Substitutions in a minibinder against segregation and condensation protein B

Target, segregation and condensation protein B from Atribacterota: MSDDILLKGLIEAFLFSSPQPVPIEELMRVTQADRERVEKEILNLAEDYRLRQSAIFLRRVAGQWQMAVRPEYGSHLKDYAQITVKKGISRAALEVLAIVSLEQPVTKTQIDIKRGVDSGAAISVLLERGLIIIAGQVDRPGKPFLYQLTEKFYEVFGLEDQEALQRIQQIITSQELTHEIE

Starting binder, 64 residues: MINLDFLFPPDDPDARAAYKEVMEKAKGVKTKKELKEFLDSFSDEEITENNQGVLFQLKLFLFS

The target site comprises a loop from Val85 to Ser90 and a largely hydrophobic helical surface that includes Leu94, Ala98, Leu102, Phe153, Phe157, Leu165, Ile168 and Ile172, with charged Arg91 and Glu95 alongside. The binder meets it mainly through helix 3, the preceding loop and the N-terminal loop. All structures and changes in binding described here come from computation, not experiment. Each step modifies the working design, meaning the best so far.

Step 1 makes I2V, D14M, R16K and D40Y. Binder Ile2 grazes target Gln175, Asp14 and Arg16 in helix 1 have no stable contacts, and the backbone of Asp40 in helix 2 hydrogen-bonds to target Arg91. Predicted affinity holds level, and the substitutions are dropped. Tyr40 keeps that bond and Met14 meets target Phe57, Arg59 and Pro71, a peripheral patch that apparently adds little.

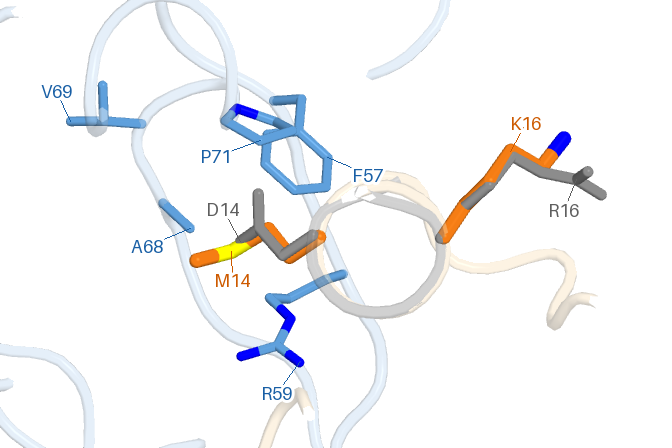
D14M and R16K near target Phe57, Arg59 and Pro71, with the old binder overlaid on the new pose, old side chains gray, new ones orange and target residues blue. Only one of the repeated predictions is pictured each time, with dashes for its possible hydrogen bonds; the text counts only contacts that most of the models share.

Step 2 makes I47P in the loop before helix 3. Binder Ile47 shares a backbone hydrogen bond with target Gly88 and rests against Gly88, Arg91 and Leu94. Predicted affinity falls. Proline keeps the bond but packs against target Ser90 in place of Gly88, suggesting that its ring fits less well.

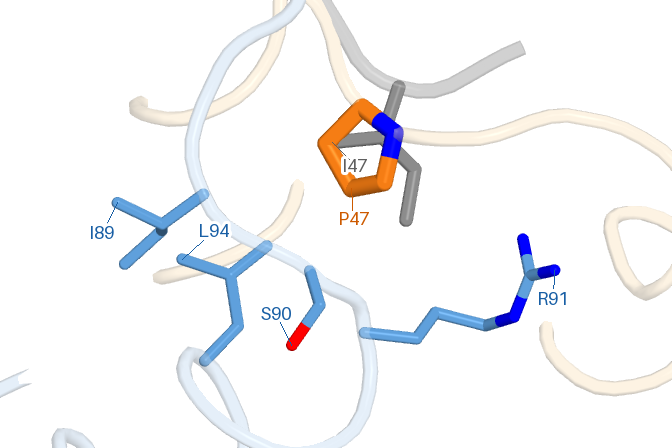
I47P beside target Ser90, Arg91 and Leu94.

Step 3, D14N, removes a helix 1 charge that has no lasting target partner. Predicted affinity is essentially unchanged, probably because asparagine finds no partner either.

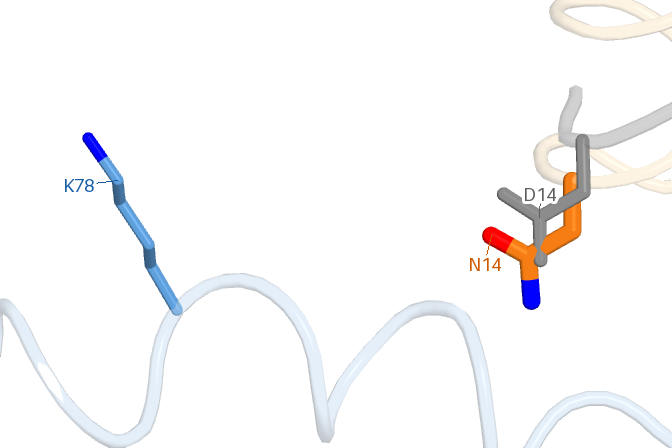
D14N with target Lys78.

Step 4 combines D40Q, E45D, Q52L and G53I. Binder Asp40 bonds to target Arg91, while Glu45 and Gly53 brush target Lys87 and Phe157, respectively. Gln52, in helix 3, touches target Phe157 and hydrogen-bonds to the Ile89 backbone. No clear change in predicted affinity follows, and the set is dropped. Leu52 and Ile53 both pack against target Phe157, but hydrogen bonds to target Gly88, Ile89 and Gln175 disappear, so gains and losses may cancel.

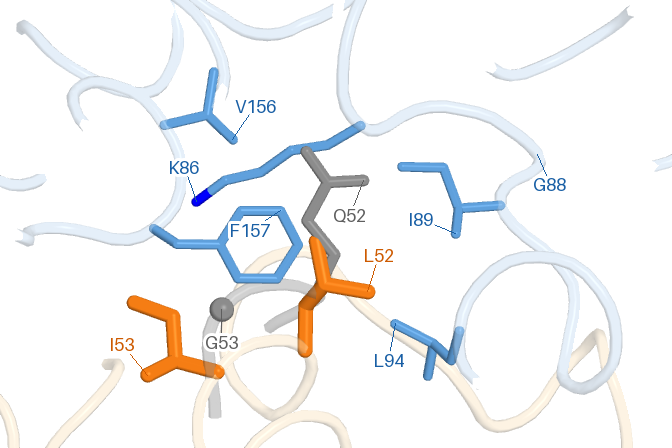
Q52L and G53I near target Ile89, Leu94 and Phe157.

Step 5 pairs I2T with D40G, replacing residues that graze target Gln175 and bond to Arg91, respectively. Predicted affinity stays about the same. Thr2 makes no stable contact, and Gly40 retains the bond, which uses the binder backbone and so appears to need no particular side chain.

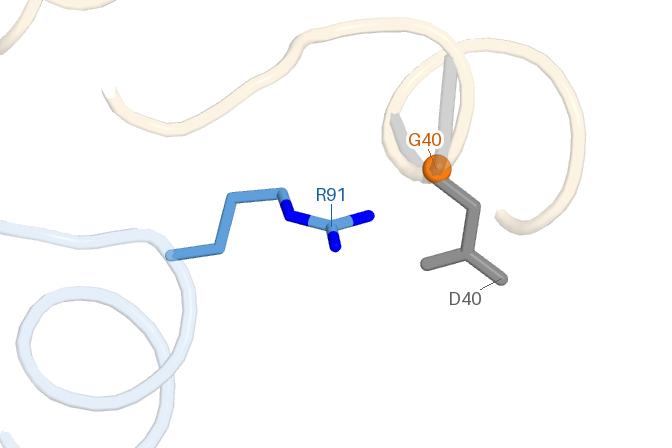
D40G beside target Arg91.

Step 6 makes P13S at a helix 1 position without persistent target contact. The change is neutral for predicted affinity, consistent with serine also staying clear of the target.

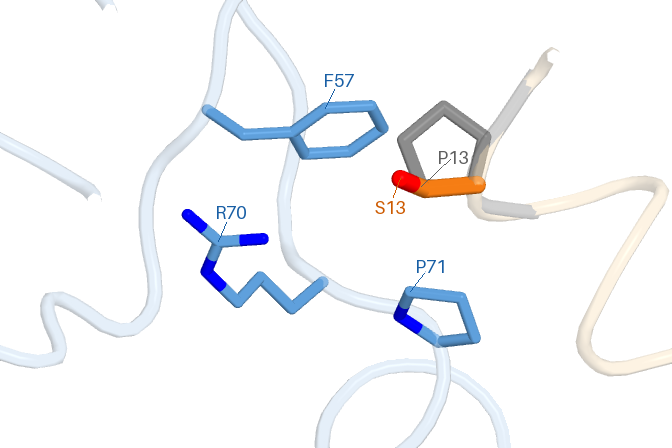
P13S with target Phe57, Arg70 and Pro71.

Step 7 applies D12N, P13I, I47F and L60I to what is still the starting design. Binder Asp12 and Pro13 lack stable contacts, Ile47 spans target Gly88, Arg91 and Leu94, and Leu60 in helix 3 touches target Ala98 and Leu102. The result is a fall in predicted affinity. Ile60 additionally reaches target Ile172, while Phe47, like proline, loses the packing against Gly88. Position 47 is a plausible cause, though it is not isolated here.

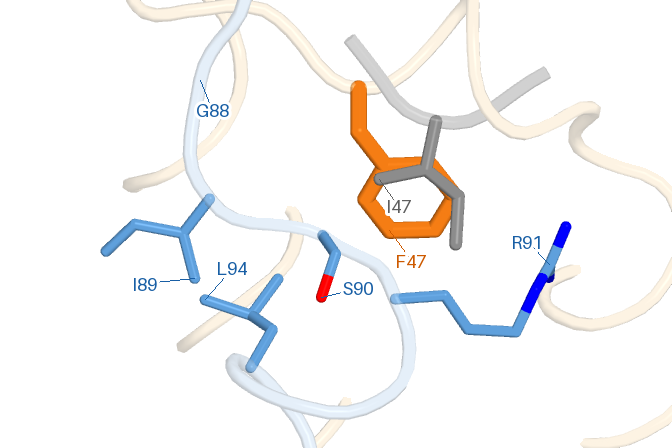
I47F beside target Gly88, Arg91 and Leu94.

Step 8 makes L60F and F63Y in helix 3, where Leu60 contacts target Ala98 and Leu102, and Phe63 contacts target Glu95 and Ile99. Predicted affinity rises, and both substitutions enter the working design. Phe60 reaches target Ser101, Leu102, Leu165, Ile168 and Gln169, while Tyr63 adds a hydrogen bond to target Glu95. The larger side chain at 60 probably fills the space between target helices better, but either substitution could supply the gain.

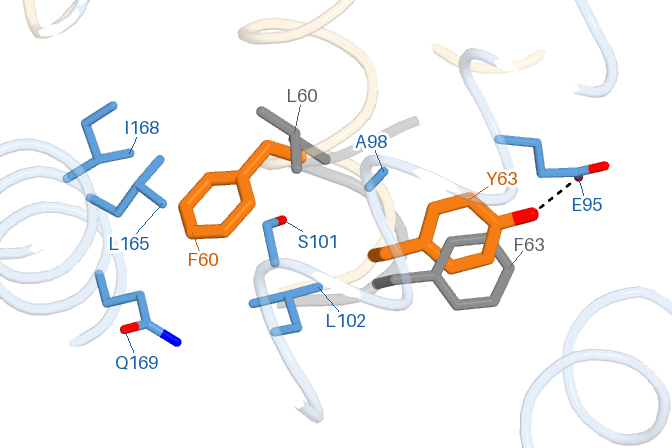
L60F and F63Y among target Glu95, Leu102, Leu165 and Ile168.

Step 9 combines D14G, D44E, I47F and F60L. Binder Asp14 now touches target Phe57 and forms a salt bridge with Arg70, and loop residue Asp44 engages target Ser90 and Arg91. Binder Ile47 and Phe60 sit as described above. Predicted affinity falls. Gly14 loses both contacts, Glu44 keeps only target Arg91, Phe47 again stops packing against target Gly88, and Leu60 no longer reaches target Ser101, Leu165 or Gln169. Any of these losses may contribute.

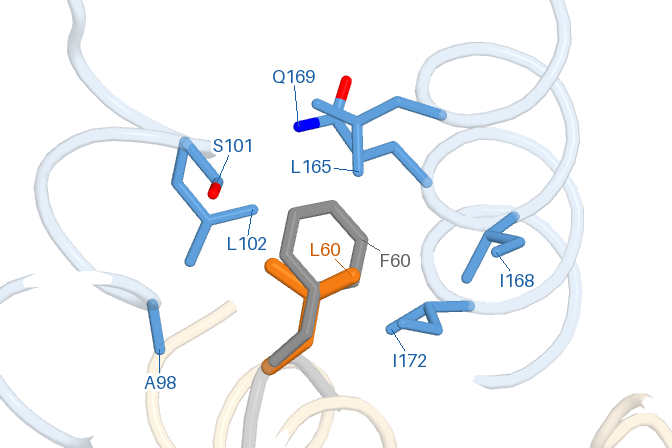
F60L near target Ala98, Leu102, Leu165 and Ile168.

Step 10 makes K59V in helix 3, where lysine lies against target Glu95 and Ala98. Predicted affinity rises, so Val59 is carried forward. Valine packs against target Leu94 and Glu95. The lysine's original salt bridge to Glu95 is absent after step 8, and a compact nonpolar side chain likely suits this spot better than an unpaired charge.

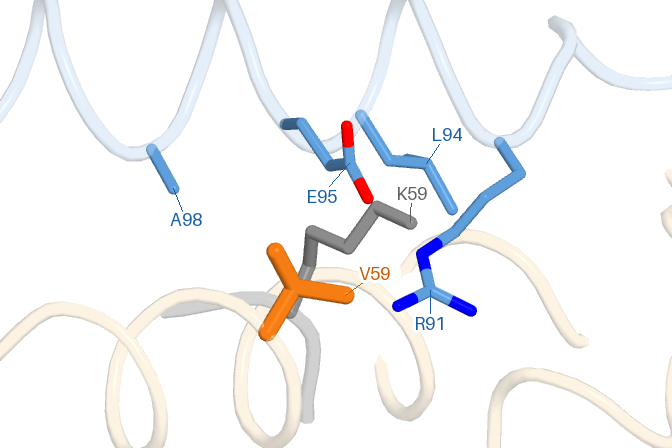
K59V beside target Leu94, Glu95 and Ala98.

Step 11, I47V, shortens the side chain now touching target Gly88, Ser90, Arg91 and Leu94. With this change, predicted affinity falls. Valine keeps its bond and packing with Gly88 but loses the rest, suggesting that isoleucine's extra carbon provides necessary reach.

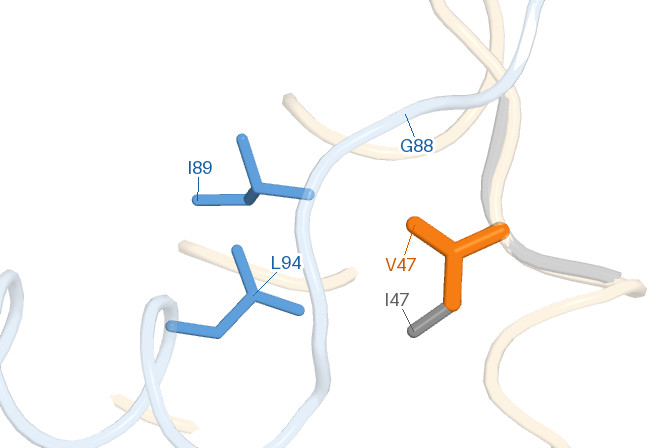
I47V beside target Gly88, Ile89 and Leu94.

Step 12, Y19A, removes a helix 1 ring with no stable target contact. Predicted affinity hardly moves, and tyrosine stays. Alanine is likewise outside the interface, which probably explains the tolerance.

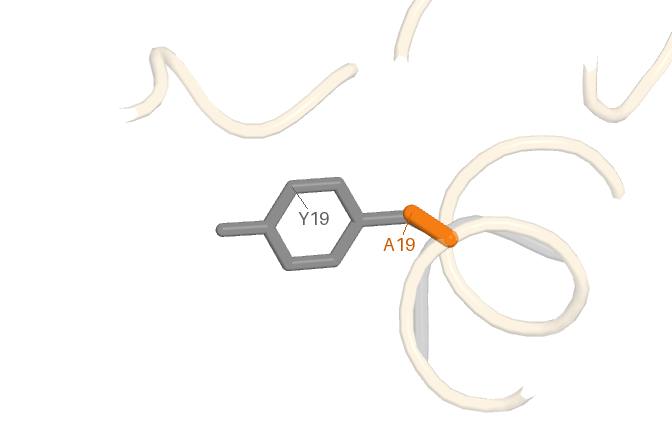
Y19A, with no target residue near enough to draw.

Step 13 makes L4Y, F8N and P9I in the N-terminal loop and F61Y in helix 3. Binder Leu4 and Pro9 lack lasting contacts, while Phe8 and Phe61 touch target Ile168 and Ile172, respectively. Predicted affinity rises, and the working design takes all four. Asn8 meets target Leu159, Tyr61 stays on target Ile172, and Tyr4 and Ile9 remain unengaged. Binder Asn3 also gains packing against target Gln175, but the contacts offer no clear explanation.

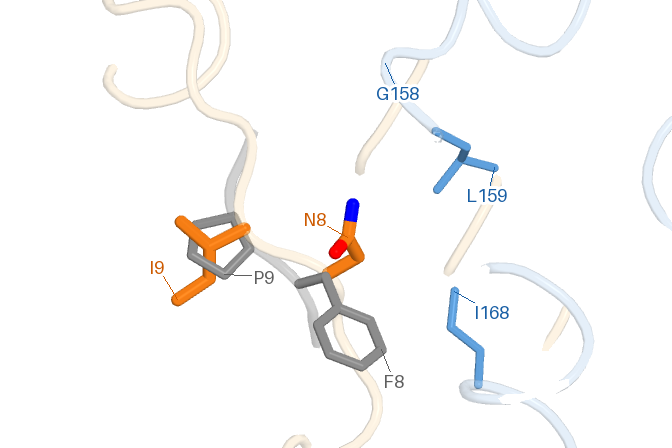
F8N and P9I near target Gly158, Leu159 and Ile168.

Step 14 pairs I47W with T48V. Binder Ile47 holds target Gly88, Arg91 and Leu94, and its neighbor Thr48 touches target Val85. Predicted affinity falls sharply. Trp47 retains target Arg91 and Leu94 but loses both packing and backbone bonding with Gly88, while Val48 only skims the target loop. The bulky ring may pry the two loops apart, although T48V could share responsibility.

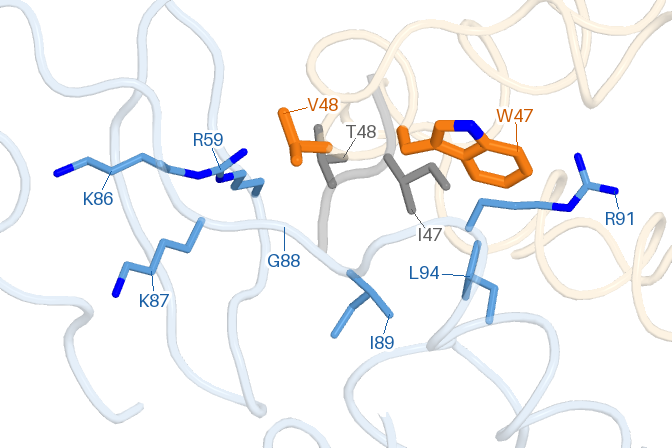
I47W and T48V near target Gly88, Ile89, Arg91 and Leu94.

Step 15 makes S64M at the binder's C-terminus, which touches target Ile172. Predicted affinity remains similar, and serine is retained. Methionine also reaches target Leu102 and Gln169, but the cost of ordering a flexible terminal residue may offset that packing.

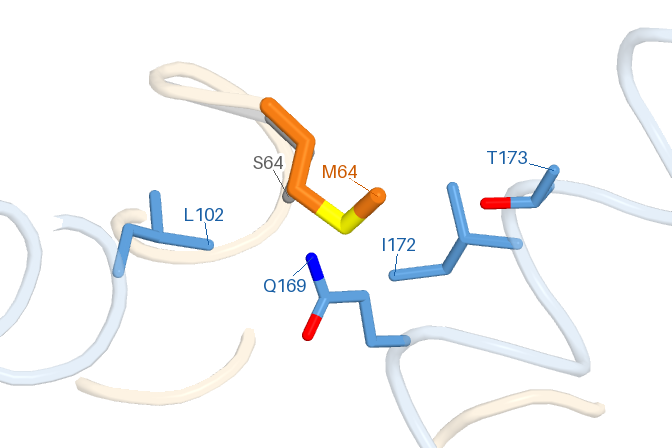
S64M beside target Leu102, Gln169 and Ile172.

Step 16 makes two loop substitutions, F6R and F42D. Binder Phe6 lies across target Ile168, Ile171 and Ile172, and the backbone of binder Phe42 bonds to target Arg91. A large fall in predicted affinity results. The pose shifts, Arg6 contacts target Gln170 and Ile171, and Asp42 has no stable partner. Arginine probably covers the isoleucine patch poorly, and aspartate may unsettle its own loop, but their effects cannot be separated.

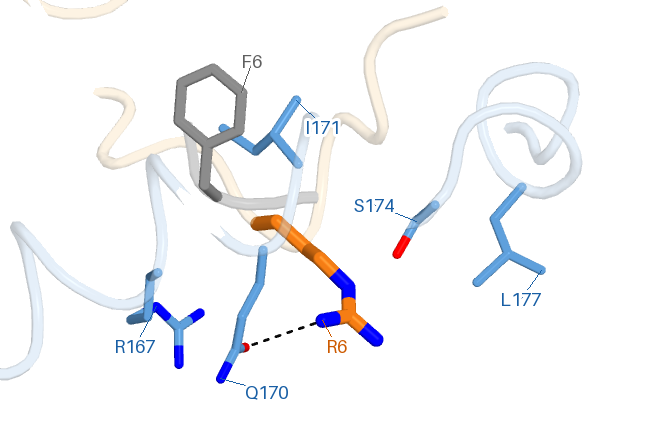
F6R near target Arg167, Gln170 and Ile171.

Step 17 makes Q52F, G53I, F56I and F60Q in helix 3. Binder Gln52 bonds to target Ile89, and Gly53 grazes target Phe157. Binder Phe56 sits among target Leu97, Ala98, Ser101, Phe153, Phe157 and Leu165, while Phe60 bridges the target helices bearing Leu102 and Ile168. Predicted affinity falls steeply. In a shifted pose, Phe52 and Ile53 gain hydrophobic contacts, but Ile56 and Gln60 both lose target Leu165, and the bonds to target Gly88 and Ile89 vanish. The added packing apparently cannot replace the central rings and loop pairing.

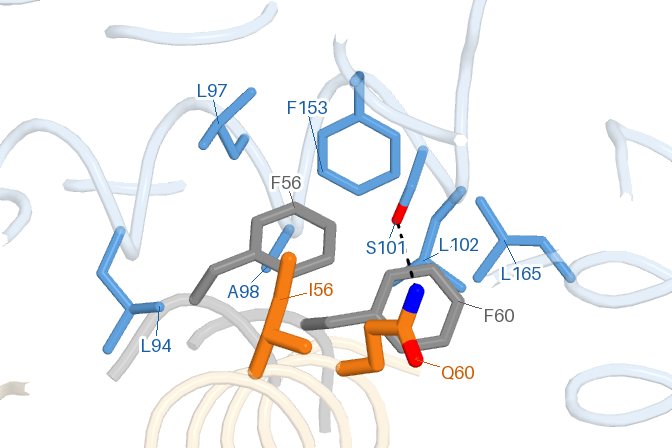
F56I and F60Q among target Leu97, Ser101, Leu102, Phe153 and Leu165.

The best design is that of step 13, carrying L4Y, F8N, P9I, K59V, L60F, F61Y and F63Y. Its predicted affinity is far above that of the start, and its interface is modelled with confidence.

Final binder: MINYDFLNIPDDPDARAAYKEVMEKAKGVKTKKELKEFLDSFSDEEITENNQGVLFQLVFYLYS

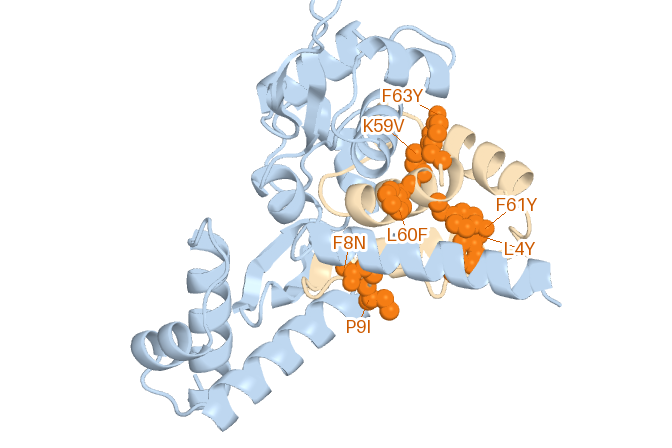
The final complex, with the target pale blue, the binder pale orange and side chains that differ from the start as orange spheres.

Against this target, the predictions favor a binder helix that fills the hydrophobic surface with aromatic rings at 56 and 60 and a small nonpolar residue at 59. Tyrosines at 61 and 63 flank this core, and binder Phe6 covers the target's isoleucine patch. Of these preferences, only Val59 rests on a substitution made alone. In the preceding loop, the favored design pairs the backbones of positions 47 and 49 with target Gly88 and Lys86, while binder Asp44 and Gln52 bond to the target backbone at Arg91 and Ile89. Isoleucine is preferred at 47, as the only residue tried that packs against both target Gly88 and Leu94.

The predictions argue against shortening position 47 or placing a ring there, and against combinations that put charges at 6 and 42 or remove the rings at 56 and 60. The changes tried in helix 1 and at positions 2, 40 and 64 offer little predicted benefit, even when they add contacts.